Interviewer: The target is the addiction module toxin RelE, from bacteria, and its sequence is: MSRWRIEFDDRAAKQFRRLGVVDQKRVRSFLDDRVLQSDDPRVLGKSLSGPMAGLWRYRVGDLRIVVRIEHDVLVVYVVAIDDRSRVYR
The starting binder is: MTKEEARKRIVKLAEKLLKENAIEVPSTEKEKEEFKKNAVELESEDGNIYYIKLEMKDGGKTKIANVLVGGKVYLIKISSYIFTDFIQLFLVLE

This is the structural model for those sequences.
Amino acid sequence: MSRWRIEFDDRAAKQFRRLGVVDQKRVRSFLDDRVLQSDDPRVLGKSLSGPMAGLWRYRVGDLRIVVRIEHDVLVVYVVAIDDRSRVYR
Amino acid sequence: MTKEEARKRIVKLAEKLLKENAIEVPSTEKEKEEFKKNAVELESEDGNIYYIKLEMKDGGKTKIANVLVGGKVYLIKISSYIFTDFIQLFLVLE
Repeated sequence: MSRWRIEFDDRAAKQFRRLGVVDQKRVRSFLDDRVLQSDDPRVLGKSLSGPMAGLWRYRVGDLRIVVRIEHDVLVVYVVAIDDRSRVYR
Repeated sequence: MTKEEARKRIVKLAEKLLKENAIEVPSTEKEKEEFKKNAVELESEDGNIYYIKLEMKDGGKTKIANVLVGGKVYLIKISSYIFTDFIQLFLVLE
């Protein structure tokens, strides 16, 4: 049983719901099967620096998932989902 | 989106926010140098140099853009929408 839990910021939840079904499944599987099963979710990602210092990023296909990892309450808080292949508007 | 386009959008977003509810935070020169140390320099069309750091407080409930420009540090509380916009733009620069 994972002791970690995943929470989504409101904007990140909207971004998730707008993904295609294949990408939703990839993201859900990564979070549920890799992140939640990890003793330390940091090892699966990259620490961000500069303007985003204190945040972490995962890669899932062409998607980047930006999170804040709260060790004291064992929460991986999803802040943003970015699709590298999408034209920015 | 190119890195140059992302830089311009970041600066324009910061300029807009500074006109709204920005609070100047008294800062020493040492604190300003620490602010710049790990930041990316962003130049406006007017030649002003911006440094921006994102911050989350209260377990993520409060989102802040910290902006150093013109030798002054500003704190700006921002929405989740704007916070995510900054994140996406900064990811282009990665």
Structures and verdicts alike are computed here, and nothing has been measured at the bench. The first mutant carries T84Y and L89F, both in the binder's third helix. How does it compare with the start?

Designer: It matches the start in silico, so the starting design stays the current lead. T84 packs on the target's R11 and hydrogen-bonds to the backbone of V79. Y84 gives up that bond, but reaches Q15 with a new one and also packs on A80. Position 89 has no steady target contact either way, and the binder's I87 slips off A80. The larger, still polar side chain probably trades one set of contacts for another.

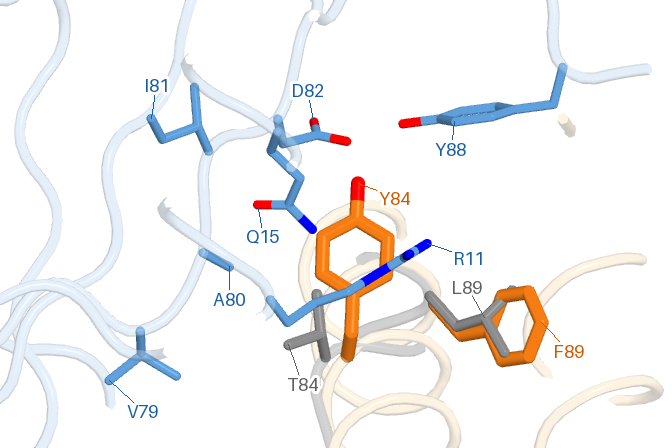
T84Y and L89F, with the old side chains in gray, the new ones in orange and target residues including R11, Q15, V79 and A80 in blue. These views use one predicted model apiece and draw its polar contacts as dashes; the text goes by what most predictions agree on, which may be fewer bonds.

Interviewer: Next come four substitutions on that same start: M56S and K57R in the second strand, F90M and L91V in the third helix. What happens?

Designer: This mutant underperforms the current lead, which stays as it is. In the lead, M56 packs on the target's R68, Y77 and V79, F90 covers P51 and M52, and L91 lies against M52, R64, V66 and D82. K57 only grazes R68. The model finds no reliable placement for the mutant, so there are no new contacts to read. Three of the changes shrink or thin out greasy side chains, which may weaken the hold, but they can't be told apart.

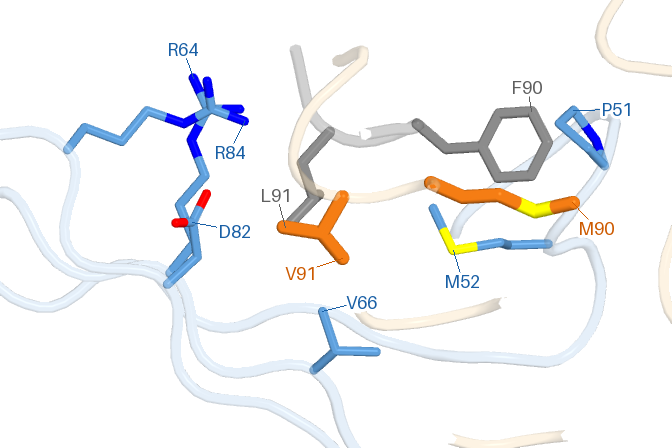
L91V and F90M beside the target's P51, M52, R64, V66 and D82.

Interviewer: Now Q88E, in the third helix, together with E94H, in the loop at the binder's end. Does the mutant hold up?

Designer: No, it underperforms by a wide margin, and the start remains the current lead. Q88 has only light contact with the target's R11, Q15, I81 and D82, while E94 skims K46 and L48. Again the mutant has no dependable predicted pose. One likely factor is charge: E88 brings a negative group towards the acidic D82, and H94 removes one from near the basic K46.

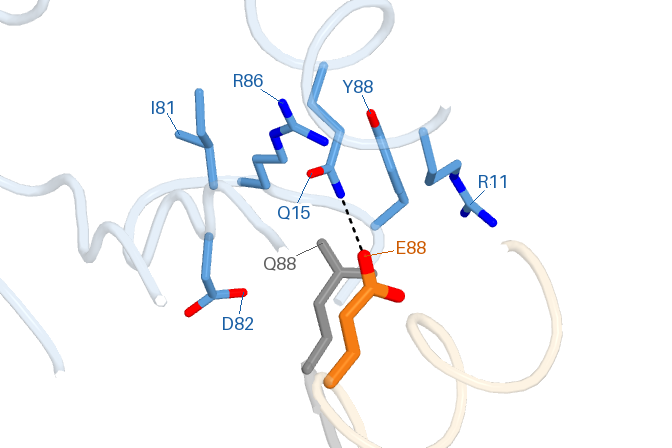
Q88E near the target's R11, Q15, I81 and D82.

Interviewer: Position 88 comes up again, this time as Q88S, paired with Y81K in the same helix. What is the verdict?

Designer: It far outperforms the start and becomes the current lead, so K81 and S88 are carried forward. S88 is small and polar, and it forms a hydrogen bond to the target's D82. K81 still packs on R11, but loses the tyrosine's backbone hydrogen bond and sets like charges close together. Elsewhere, E94 gains a salt bridge with R57 and T84 packs on A80. The new polar contacts may explain the gain, though neither substitution can be credited alone.

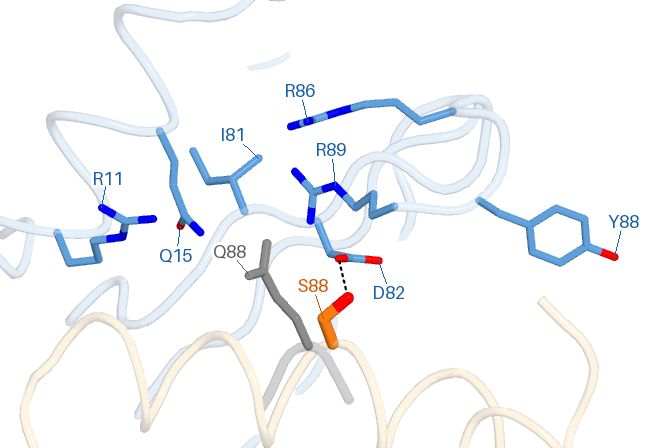
Q88S near the target's R11, Q15, I81 and D82.

Interviewer: On that lead, I23T changes a loop and Y51F changes the second strand. Does either matter?

Designer: The pair outperforms its predecessor, so T23 and F51 join the current lead. The contacts hardly say why. Neither position steadily touches the target before or after, and the one gain is that the binder's K53 now packs on the target's P51. The benefit may come from within the binder, but that is a guess.

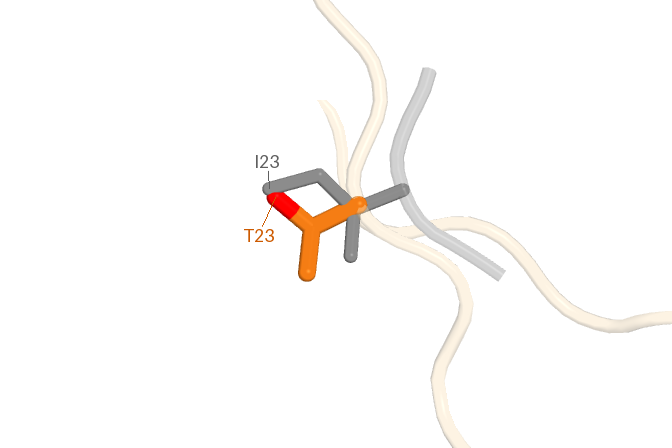
I23T, with no target residue close enough to be drawn.

Interviewer: Four changes follow: K53N in the second strand, G59R in a loop, L75E in the fourth strand and S80R in the third helix. Where does this mutant land?

Designer: It outperforms the lead, and all four substitutions are kept. N53 still packs on the target's P51, and R80 packs on R11 as S80 did. R59 merely brushes R68 and Y77, like the glycine before it, and position 75 touches nothing. Around them, N38 gains packing on A53 and T84 a hydrogen bond to R11, while M56 loses Y77. K81 no longer crowds R11 with its like charge, which may help, but the contacts don't show which substitution matters.

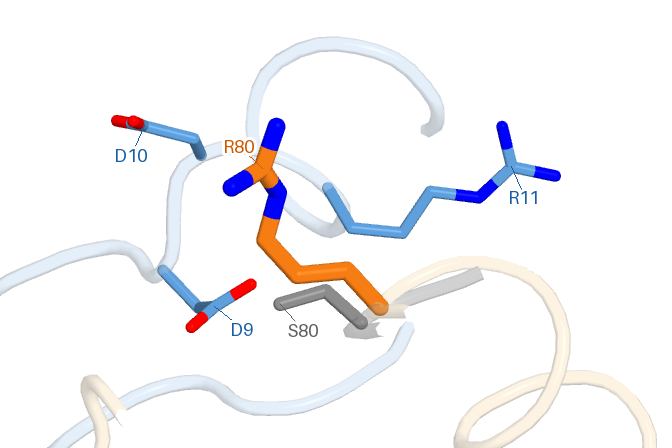
S80R near the target's D9, D10 and R11.

Interviewer: What do L54S and M56A in the second strand do, alongside F83M and L91N in the third helix?

Designer: They underperform the current lead by a wide margin, and it stands. There, L54 bonds backbone to backbone with the target's P51, M56 packs on R68 and V79, F83 covers V79, and L91 rests on M52 and D82. The mutant settles into no trustworthy pose. Smaller or more polar side chains at greasy positions probably cost packing, but four simultaneous changes hide the main culprit.

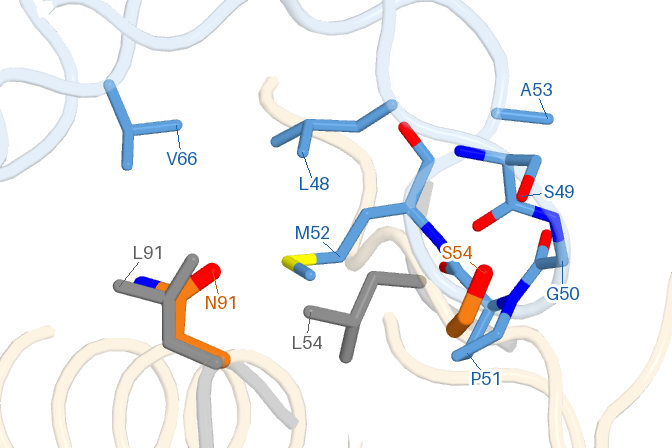
L91N and L54S, laid onto the earlier design's pose, near the target's G50, P51, M52 and V66.

Interviewer: The third helix takes two more, R80V and S88D. How do they score against the lead?

Designer: Far below it: the mutant heavily underperforms, and the lead is unchanged. V80 still packs on the target's R11, so that contact survives. At 88, the serine's hydrogen bond to D82 gives way to an aspartate facing another acid, and repulsion is a plausible reason for the drop. T84 and I87 also leave A80, and E94 loses its salt bridge with R57.

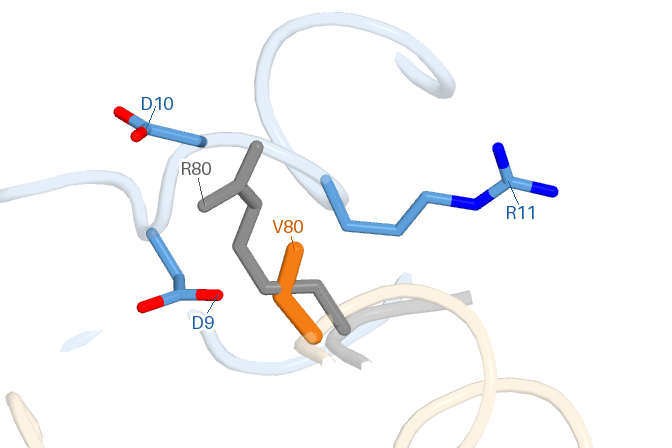
R80V near the target's D9, D10 and R11.

Interviewer: R59K sits in a loop, while R80Q, K81E and L91R are in the third helix. What does the set do to the lead?

Designer: It underperforms by a wide margin, so nothing is carried forward. In the lead, R80 and K81 both pack on the target's R11, L91 packs on M52 and D82, and R59 barely meets R68 and Y77. The mutant has no convincing pose to compare. Putting a charged arginine where leucine meets M52 may be costly, but the other three changes cloud the picture.

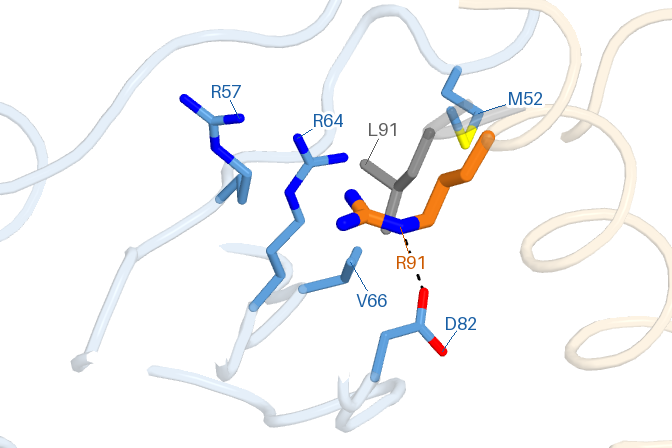
L91R near the target's M52, R57, R64, V66 and D82.

Interviewer: Then L54V in the second strand, with F83H in the third helix. Better or worse?

Designer: Much worse in silico: the pair underperforms heavily and the lead holds. V54 loses the backbone hydrogen bond to the target's P51 and is left with slight contact. H83 hardly meets V79, where F83 packs firmly; histidine is more polar, which probably suits a valine less well. T84 also drops its hydrogen bond to R11, and gains by M56 on Y77 and L91 on V66 don't make up for it.

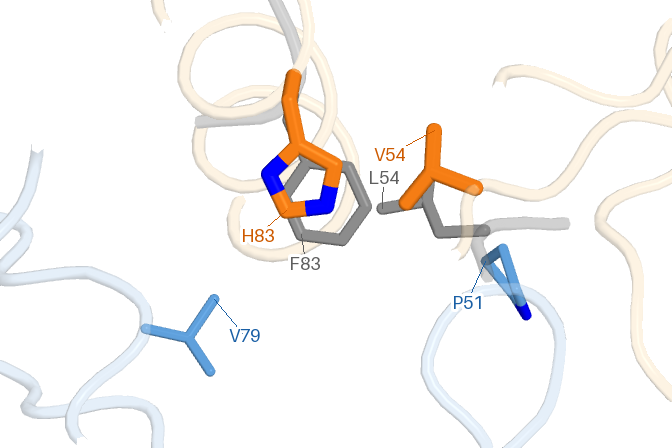
L54V and F83H near the target's P51 and V79.

Interviewer: Larger rings come next: G60F in a loop and T84W in the third helix. What is the result?

Designer: The mutant underperforms by a wide margin, leaving the lead in place. F60 does pack on the target's R68, E70 and Y77, which G60 only grazes. W84 packs on R11, Q15 and A80, but lacks the threonine's hydrogen bond to R11. I87 comes away from V66 and A80, and E94 loses R57. The added bulk may disturb neighbouring contacts, though which ring does so is unclear.

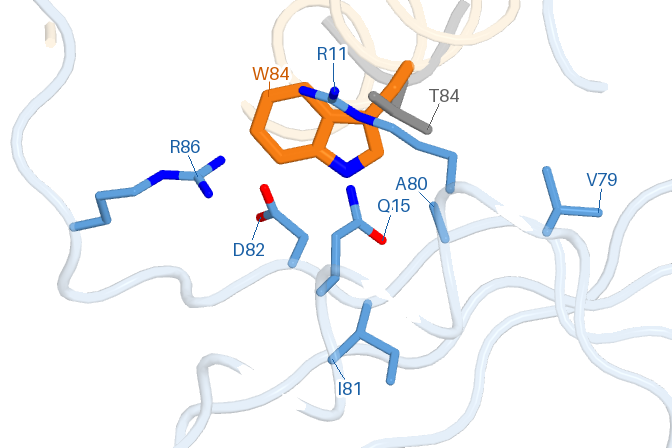
T84W near the target's R11, Q15, V79, A80 and D82.

Interviewer: R80V returns, now with A39R in a loop. Does the new partner change the story?

Designer: No, this mutant also underperforms by a wide margin, and the lead stays. R39 packs on the target's G50, and V80 keeps its packing on R11. However, N38 leaves A53, N53 leaves P51, and E94 again loses its salt bridge with R57. K81 also ends up close to R11, like charge to like, which may contribute. R80V has now failed in two pairings, but never on its own.

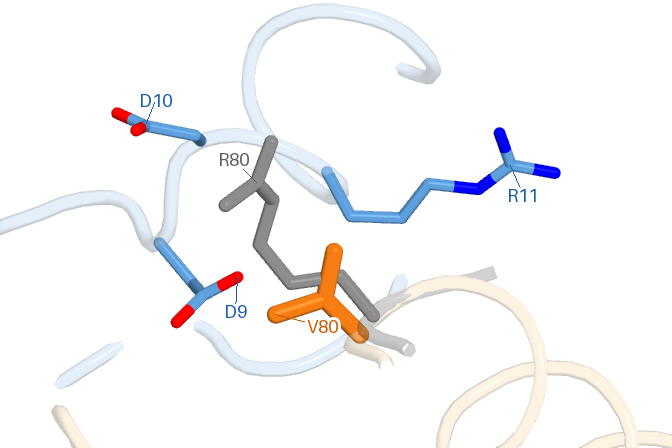
R80V near the target's D9, D10 and R11, in the mutant that also carries A39R.

Interviewer: What about V40D in the first strand with L54F in the second?

Designer: It underperforms by a wide margin, and the lead is retained. On paper the contacts look decent: D40 still packs on the target's P51, while F54 keeps the backbone hydrogen bond there and adds packing on P51 and M52. Yet N38 lets go of A53, N53 of P51 and T84 of A80. A charged aspartate against proline is a poor match, which may be part of the cause.

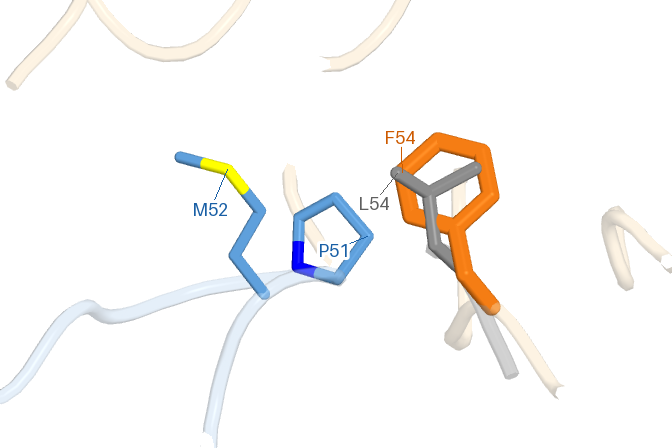
L54F near the target's P51 and M52.

Interviewer: Back in the third helix, S88Y is combined with F90L. How does that fare?

Designer: Poorly: it underperforms by a wide margin, and S88 and F90 remain in the lead. Y88 packs on the target's D82 and hydrogen-bonds to the backbone of I81, while L90 still covers P51 and M52. The losses are nearby, where R80 no longer packs on R11 and T84 loses both R11's hydrogen bond and A80. Tyrosine's size may be the trouble at 88, but F90L can't be excluded.

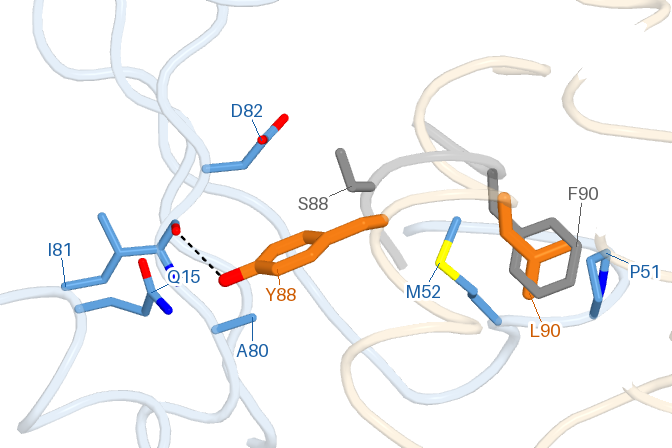
S88Y and F90L near the target's Q15, P51, M52, I81 and D82.

Interviewer: L54F appears once more, this time with I87L in the third helix. Any different?

Designer: It too underperforms the current lead by a wide margin. F54 packs on the target's P51, but here the backbone hydrogen bond is gone. L87 keeps M52 and loses V66 and A80, so even a side chain of equal size and greasiness fits less well, perhaps because its branching differs. R59 gains a backbone hydrogen bond to R68, with no visible benefit overall.

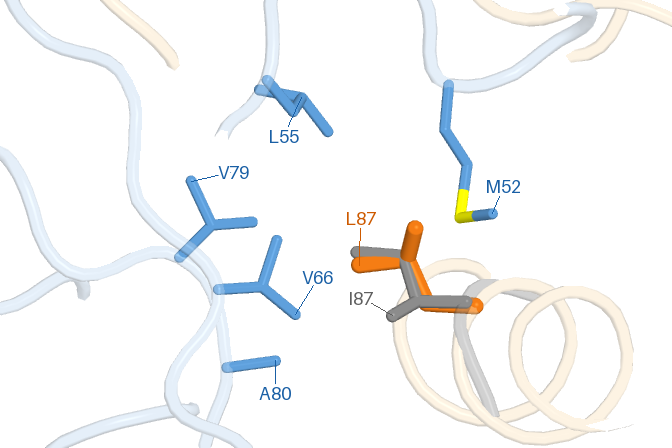
I87L near the target's M52, L55, V66, V79 and A80.

Interviewer: M56Q in the second strand and K81E in the third helix: what do they do?

Designer: They underperform the lead, though by less than many others, and it stays put. Q56 gains a hydrogen bond to the target's R68 but no longer packs on V79, which polar glutamine probably suits less well than methionine. E81 still packs on R11. Its opposite charge should be welcome there, so the contacts leave that half of the result unexplained.

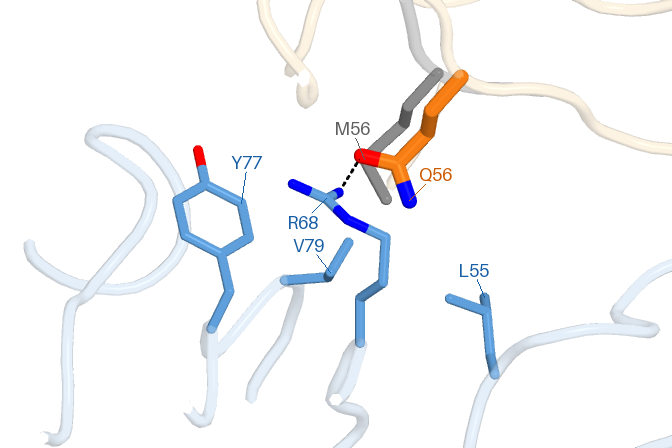
M56Q near the target's L55, R68, Y77 and V79.

Interviewer: And N53D in the second strand with L91F in the third helix?

Designer: The mutant underperforms by a wide margin, and the lead is kept. D53 still packs on the target's P51. F91 touches more than L91 does, reaching L48, M52, R64, V66 and D82. Meanwhile N38 loses A53, I87 loses A80 and E94 loses its salt bridge with K46. The bulkier ring may gain its contacts at its neighbours' expense.

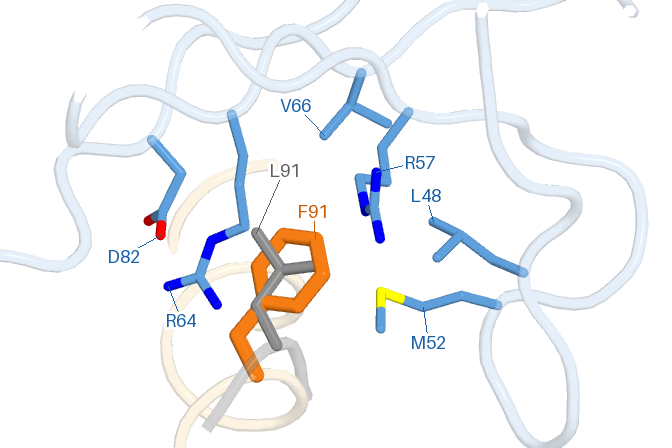
L91F near the target's L48, M52, R64, V66 and D82.

Interviewer: Which design finishes on top?

Designer: The current lead, which combines Y81K, Q88S, I23T, Y51F, K53N, G59R, L75E and S80R. It far outperforms the start in silico, and its predicted interface is confident. Its sequence is: MTKEEARKRIVKLAEKLLKENATEVPSTEKEKEEFKKNAVELESEDGNIYFINLEMKDRGKTKIANVLVGGKVYEIKISRKIFTDFISLFLVLE

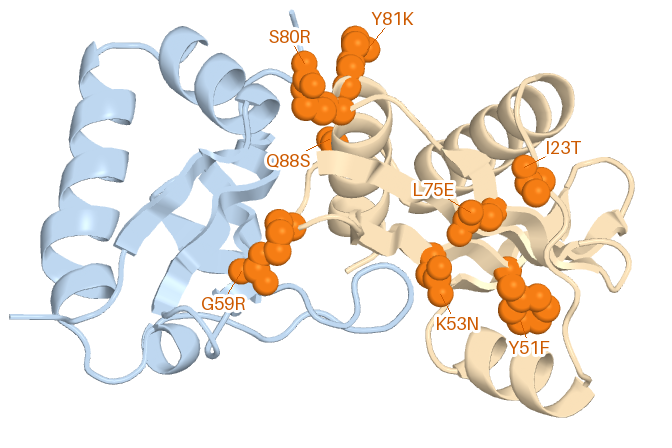
The whole final complex, with the target in pale blue, the binder in pale orange and the side chains that differ from the start as orange spheres.

Interviewer: So what does this target want from a binder?

Designer: The predictions favor a greasy core on the third helix: F83 against the target's V79, I87 against M52, V66 and A80, and F90 and L91 around M52. Every replacement tried at these positions underperforms, always in company with other changes. In the second strand, L54 and M56 follow the same pattern, with L54 also holding P51 through its backbone.

Around that core, small polar side chains do well. S88 meets D82, where the acids and the tyrosine tried all come in mutants that underperform. T84 bonds to R11; tyrosine there was neutral in the starting design, while tryptophan came with a large loss in the later lead. E94 pairs with K46 and R57, and K63 with D9, though K63 was never varied. R80 and K81 both pack on R11 despite their like charge, and swaps there haven't helped.

What to avoid, then, is acid near D82, polar groups in the greasy core, and extra bulk that gains contacts but unsettles its neighbours. Since the substitutions came in groups, these are leanings for each position, not proofs.